# Fitting a minibinder to an acidic site on YceI

A surface rich in carboxylates and amides is comfortable in water, and a binder must compensate for the water it displaces. This site on YceI, a polyisoprenoid-binding protein from Gammaproteobacteria, posed that problem, with acidic loops and glutamines lying around a tryptophan and a leucine.

Target sequence: MGYRWVVGAGGLYLALAFAAVQAAPGAWAIQHDESRLGFIATQEGEAFEGEFAEFDAEMRFSKDALDESRFDVTVDVTSIDAGNSQRNDLLPDEEWFFFERFPRATYVTSTIREGDDAPFEAVGTLTLRGVEREITLPFEWRTEGDRAFMQGRVTLNRRHFDIGQGEWADDDTVAYPVEVVVDLTLERRK

Starting minibinder, 65 residues: VRLTAKERFFAALVVPYRRRLRANGGDATTPEGRRDLAYLRLYRRKLAGLSPEKQEILRRFFAAH

Folding the sequences together gives this model.
Amino acid sequence: MGYRWVVGAGGLYLALAFAAVQAAPGAWAIQHDESRLGFIATQEGEAFEGEFAEFDAEMRFSKDALDESRFDVTVDVTSIDAGNSQRNDLLPDEEWFFFERFPRATYVTSTIREGDDAPFEAVGTLTLRGVEREITLPFEWRTEGDRAFMQGRVTLNRRHFDIGQGEWADDDTVAYPVEVVVDLTLERRK
Amino acid sequence: VRLTAKERFFAALVVPYRRRLRANGGDATTPEGRRDLAYLRLYRRKLAGLSPEKQEILRRFFAAH
């Protein structure tokens, strides 16, 4: 009964296990001048576009390691532009985004997986105006060397986040659906 | 007597539509002119049923803008 045999087998397993542990999803840095976090909403039947000028994220993604991939996004809500001054003047108010109390939104994924109608899906918690909701974001991801391109769309209901209260609670002026449009250019972190 | 936030929003929206239409000589025959006139009328309708006191507030607002 040789200790020599046990030691030899253990050494081989350690070498193989070490190689497997080094395979982790890539980290990606958002290129903000080539990226946009936008939305499309409707006022009196007229579609309008807006955006959030300031956002950042921890972005870990690899097609070969989806179960270890994650997005951790922070949005400066006060950076919103809804396309005209009339709309923009309302957004800080308590009935809308309430900037004084809720200046930031977050989206943190629990699962990234292959999607049904898109190549991928992120499942995560969106915290917006102090309300937490599970949101699934269908998205595409293309890698070209050290660059990547991510596009995703999801329709939210503004009332699910208490956005537009009181005299704004109905859909007479601003419709309930808001389509969030994510268009990111990323570079691989070293 | 004060306008509500929504009434002020509608009043503020009348200004740019009216300004664009006036700058184009009131021409509503182009697609842009038809759109501007339609939205000008829409937002004016939102304000049409307000009390006489609110109508006076609006008259002064539009005279200033």

Structures and outcomes alike were computed rather than measured, with each effect judged by comparing predicted interfaces. Every swap was made in the binder, on the running best, and was compared with that design.

## Round 1: tyrosine in place of Ala5

This swap was predicted to be strongly deleterious. The binder's Ala5, in the first helix, had hydrogen-bonded through its backbone to the target's Glu167. Tyrosine has the same backbone, so its bulk may have been the obstacle, but the variant could not be placed reliably enough to tell.

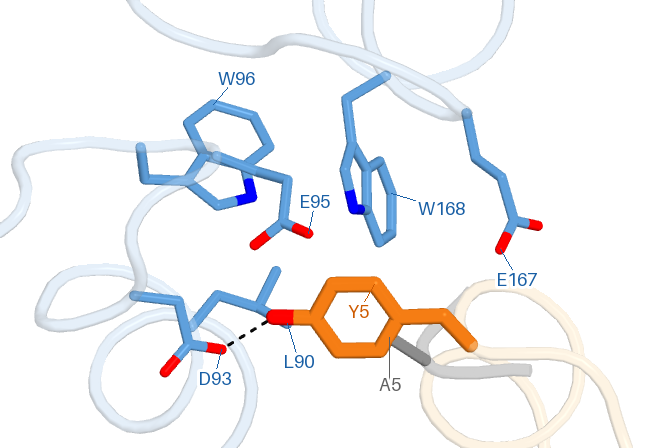
Tyrosine (orange) in place of Ala5 (gray), with target residues in blue, including Leu90, Glu167 and Trp168. Dashes in these pictures mark polar contacts in a single prediction; the text counts only contacts that most of the models share.

## Round 2: asparagine in place of Phe10

The asparagine variant ranked worse. Phe10 had rested against the target's Thr173, whereas the smaller, polar side chain found no lasting partner. The binder's Phe9 picked up Thr173 and its Lys6 gained a salt bridge to the target's Asp172, apparently without making up for the missing ring.

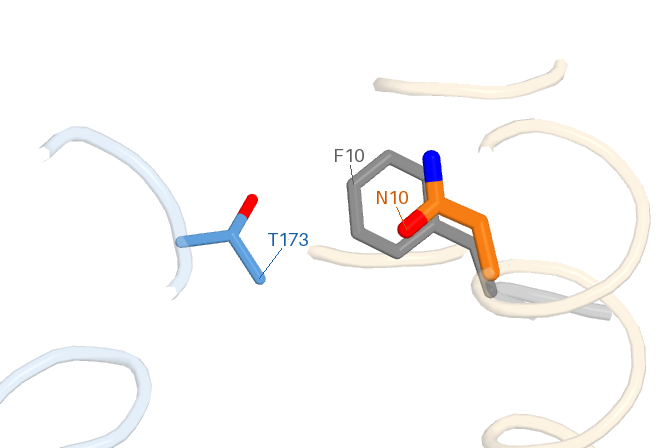
Asparagine in place of Phe10, with the target's Thr173.

## Round 3: valine in place of Phe9, aspartate in place of Tyr17

The pair came out far behind in the prediction, with no dependable binding geometry. Phe9 had nestled among the target's Gln43, Gln86, Arg87, Leu90 and Trp168, while Tyr17 had hydrogen-bonded to its Glu46. Valine may have underfilled that space, and aspartate may have repelled the glutamate.

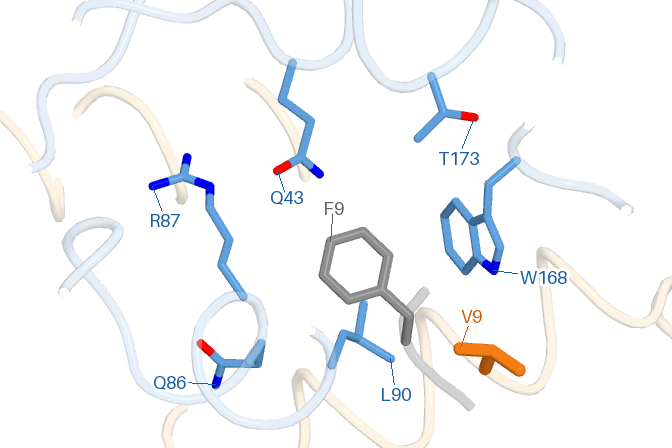
Valine in place of Phe9, with the target's Gln43, Gln86, Arg87, Leu90 and Trp168.

## Round 4: threonine in place of Lys6, proline in place of Tyr17

These swaps were expected to hurt badly, and the binder's position became uncertain. Lys6 had hydrogen-bonded to the target's Glu167, lain against Trp168 and formed a salt bridge with Asp170. Threonine lacks that reach and charge, while proline can disrupt a helix, so either could have been responsible.

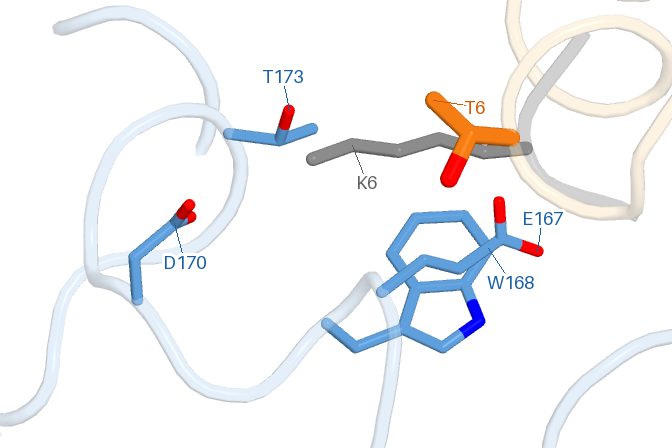
Threonine in place of Lys6, overlaid on the earlier pose, with the target's Glu167, Trp168 and Asp170.

## Round 5: tyrosine in place of Ala5, leucine in place of Phe9

This combination ranked far worse. No trustworthy complex remained to show what became of Ala5's backbone bond or Phe9's broad packing. Because the tyrosine had been very costly alone, the round said little about leucine.

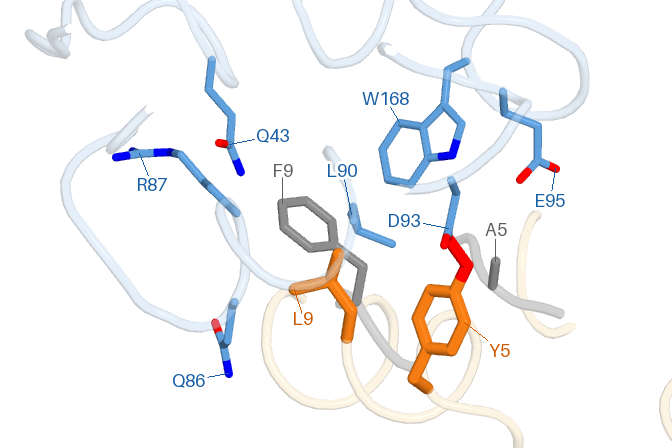
Tyrosine in place of Ala5 and leucine in place of Phe9, with target residues including Gln86, Leu90 and Trp168.

## Round 6: arginine in place of Lys6

Arginine was predicted to destabilize the complex. It kept the packing against the target's Glu167 and Trp168, but its salt bridge went to Asp172 instead of Asp170. The binder's Lys46 also reached Asp172, while its Thr4 and Ala5 lost their hydrogen bonds to Glu167. Side-chain shape therefore seemed to matter even with the charge preserved.

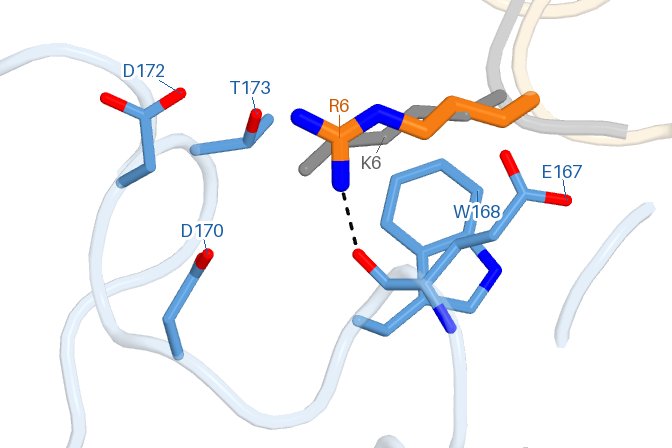
Arginine in place of Lys6, with the target's Glu167, Trp168, Asp170 and Asp172.

## Round 7: alanine in place of Pro16

Alanine was predicted to be beneficial, and the variant became the running best. Both residues only grazed the target's Gln86, so contacts did not explain the gain. Alanine may have steadied the first helix by supplying the backbone amide hydrogen that proline lacks.

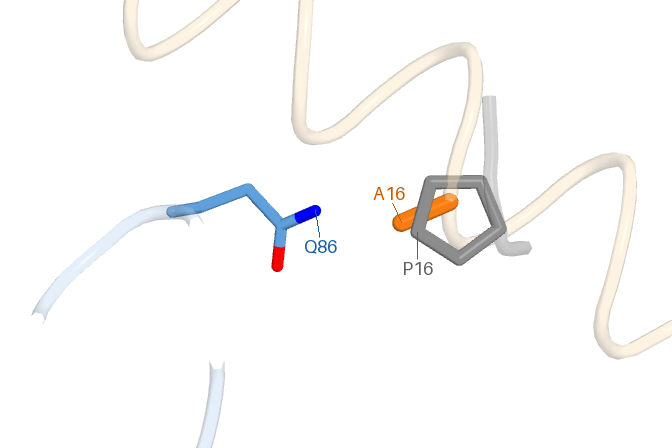
Alanine in place of Pro16, with the target's Gln86.

## Round 8: leucine in place of Lys6, serine in place of Leu13

Together these ranked far worse. Leucine still lay against the target's Glu167 and Trp168, but lysine's hydrogen bonds and salt bridge vanished, as did the backbone bond from the binder's Ala5. Serine gave up Leu13's packing against the target's Gln86 and hardly reached Gln43. New packing elsewhere apparently could not offset these losses.

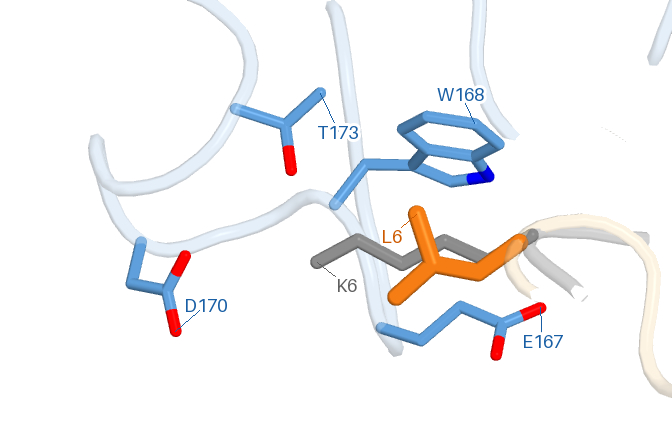
Leucine in place of Lys6, with the target's Glu167, Trp168 and Asp170.

## Round 9: asparagine in place of Leu13, histidine in place of Arg35

The pair came out ahead in the prediction and was carried forward. Asn13 traded packing against the target's Gln86 for a hydrogen bond to Gln43, a natural pairing of amides. In the second helix, His35 replaced a salt bridge to the target's Glu46 with a hydrogen bond and packing. The binder's Ala12 now met Gln86, and its Phe9 reached Thr173. Neither swap could be credited alone.

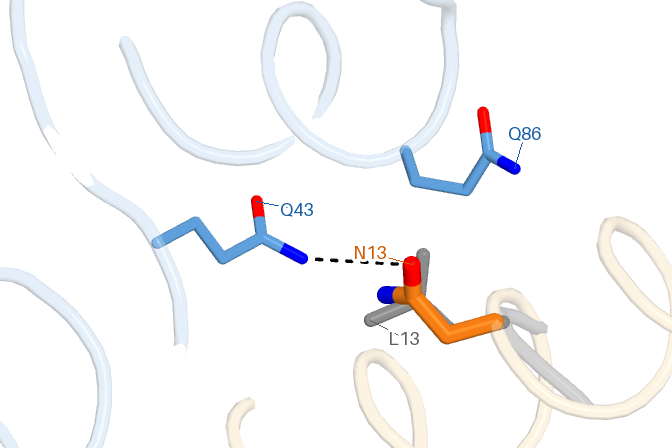
Asparagine in place of Leu13, with the target's Gln43 and Gln86.

## Round 10: phenylalanine in place of Leu42, proline in place of Lys46

These swaps were predicted to destabilize the complex severely, leaving its arrangement unresolved. Both original residues had held the target's Glu44, leucine by packing and lysine by a salt bridge. Proline removed the charge and may have distorted the second helix, while phenylalanine may have crowded the target's loop.

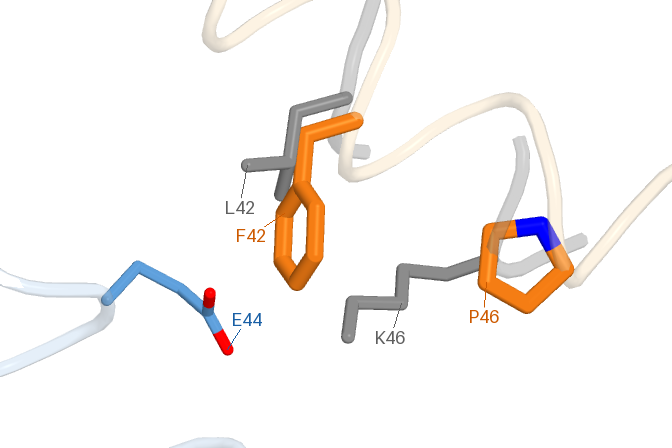
Phenylalanine in place of Leu42 and proline in place of Lys46, with the target's Glu44.

## Round 11: glutamate in place of Lys6, threonine in place of Ala12

The variant fell far behind in the prediction and had no reliable placement. Glutamate put a negative charge where lysine had paired with the target's Asp170, making repulsion plausible. The branched threonine may also have fitted poorly where Ala12 had touched the target's Gln86.

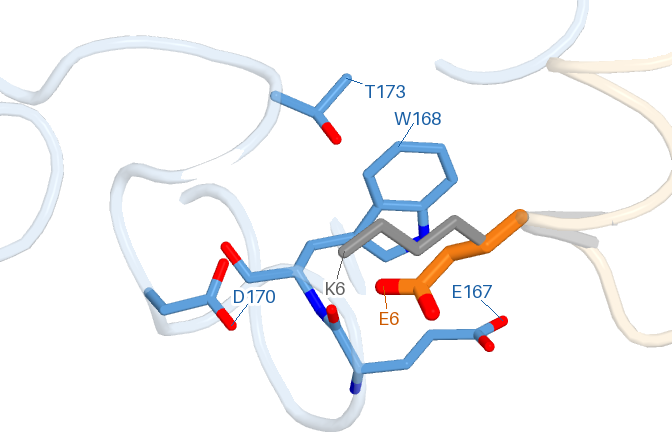
Glutamate in place of Lys6, overlaid on the earlier pose, with the target's Glu167, Trp168 and Asp170.

## Round 12: alanine in place of Lys6, phenylalanine in place of Tyr17

This pair was expected to hurt. Of lysine's target partners, alanine kept only Trp168. Phenylalanine, having no hydroxyl, lost the hydrogen bond to the target's Glu46 and leaned on its Glu44. The binder shifted, bringing its Phe10 against Glu167 and Trp168 but drawing its Phe9 away from Gln43 and Arg87. The lost polar contacts may have helped align the helices on the site.

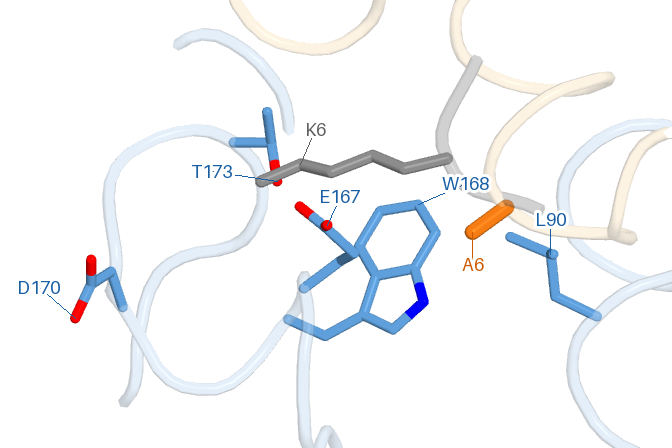
Alanine in place of Lys6, with target residues including Glu167, Trp168 and Asp170.

## Round 13: arginine in place of Tyr39, glutamate in place of Arg44

These second-helix swaps were predicted to stabilize the complex, and both joined the running best. Tyr39 had touched the target's Glu44 and hydrogen-bonded to its backbone. Arginine kept both interactions, added a hydrogen bond to the backbone of Gln43 and formed a salt bridge with Glu46, which lost its bond to the binder's Tyr17. The binder's residue 44 made no persistent target contact before or after. Arg39 was thus the likelier contributor, although it was never tested alone.

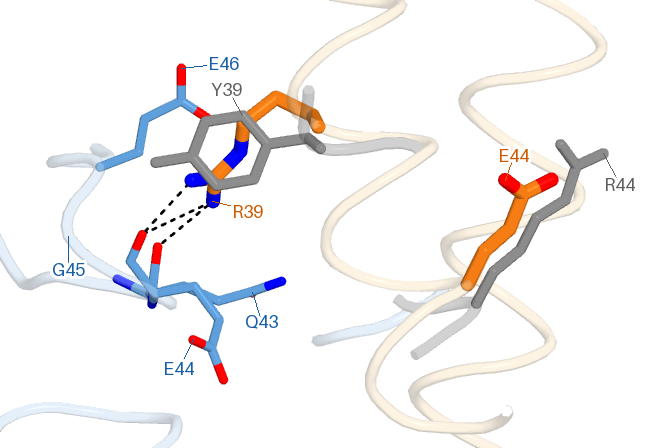
Arginine in place of Tyr39 and glutamate in place of Arg44, with the target's Gln43 through Glu46.

## Round 14: valine in place of Thr4, glutamine in place of Arg39

The combination was predicted to be deleterious. In the loop before the first helix, valine touched the target's Glu167 but lacked threonine's hydroxyl for hydrogen bonding. Glutamine, shorter than arginine and neutral, only brushed the target's Glu46, giving up the salt bridge and the bonds to the backbone. Either loss could have mattered.

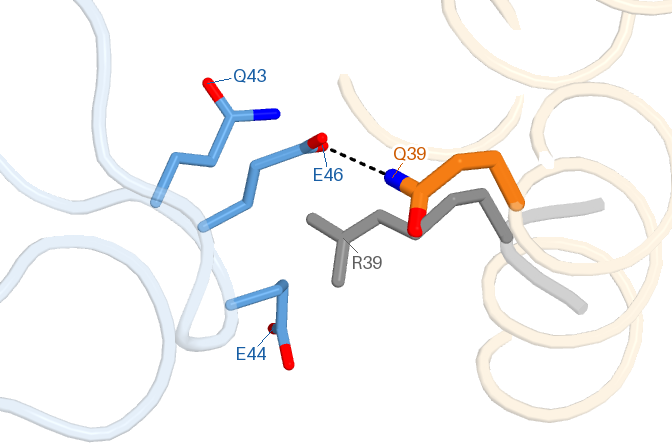
Glutamine in place of Arg39, with the target's Gln43, Glu44 and Glu46.

## Round 15: tyrosine in place of Lys6, leucine in place of Tyr17

This variant ranked far worse and yielded no convincing complex. By then Tyr17 only skimmed the target's Glu46, so losing lysine's network with Glu167 and Asp170 seemed the likelier cause. A role for Tyr17 in the binder's own fold could not be excluded.

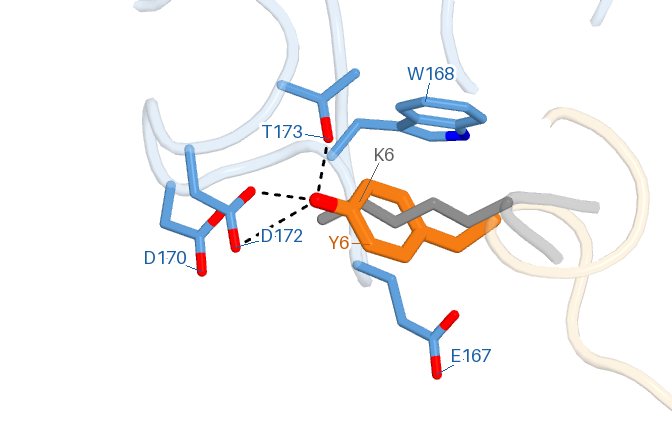
Tyrosine in place of Lys6, with the target's Glu167, Trp168, Asp170 and Asp172.

## Round 16: glutamate in place of Lys6, phenylalanine in place of His35

The two swaps were expected to hurt greatly, and the binding mode was left in doubt. Glutamate again reversed the charge that had faced the target's Asp170, and phenylalanine could not supply histidine's hydrogen bond to the target's Glu46. Their separate costs remained unknown.

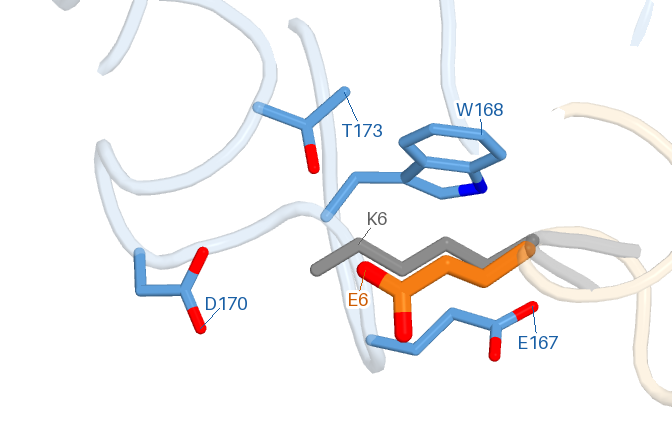
Glutamate in place of Lys6, superimposed on the earlier pose, with the target's Glu167, Trp168 and Asp170.

## The overall best design

The design from round 13 finished best and ranked far better than the start, with a confidently predicted interface. It carried alanine in place of Pro16, asparagine in place of Leu13, histidine in place of Arg35, arginine in place of Tyr39 and glutamate in place of Arg44.

Final sequence: VRLTAKERFFAANVVAYRRRLRANGGDATTPEGRHDLARLRLYERKLAGLSPEKQEILRRFFAAH

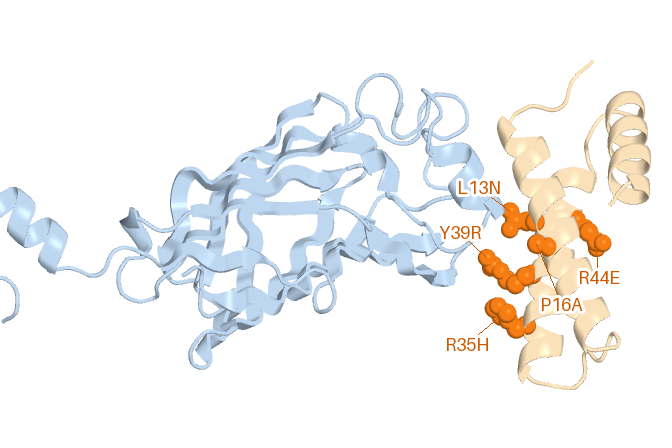
The final complex, with the target pale blue, the binder pale orange and side chains changed from the start as orange spheres.

## What this target wants from a binder

On the binder's first helix, the predictions favored a small residue at position 5 and lysine at 6, preceded by a hydroxyl at 4, to engage the target's Glu167, Trp168 and Asp170. Phenylalanine at 9 supplied the broadest packing, and phenylalanine was preferred to asparagine at 10. The favored design also had alanine at 12 against the target's Gln86, an amide at 13 for Gln43, and helix-friendly alanine at 16.

On the second helix, the predictions favored hydrogen-bond donors and positive charges facing the target's Gln43, Glu44 and Glu46. The binder's His35, Arg39, Tyr43 and Lys46 provided these, with Leu42 adding packing.

The predictions argued against bulk at position 5, smaller side chains at 9, proline within the helices and acidic residues facing the target's carboxylates. Every variant lacking Lys6 ranked worse, even the one with arginine. Many of these preferences came from paired swaps, so the firmest were those tested singly, at positions 5, 6, 10 and 16.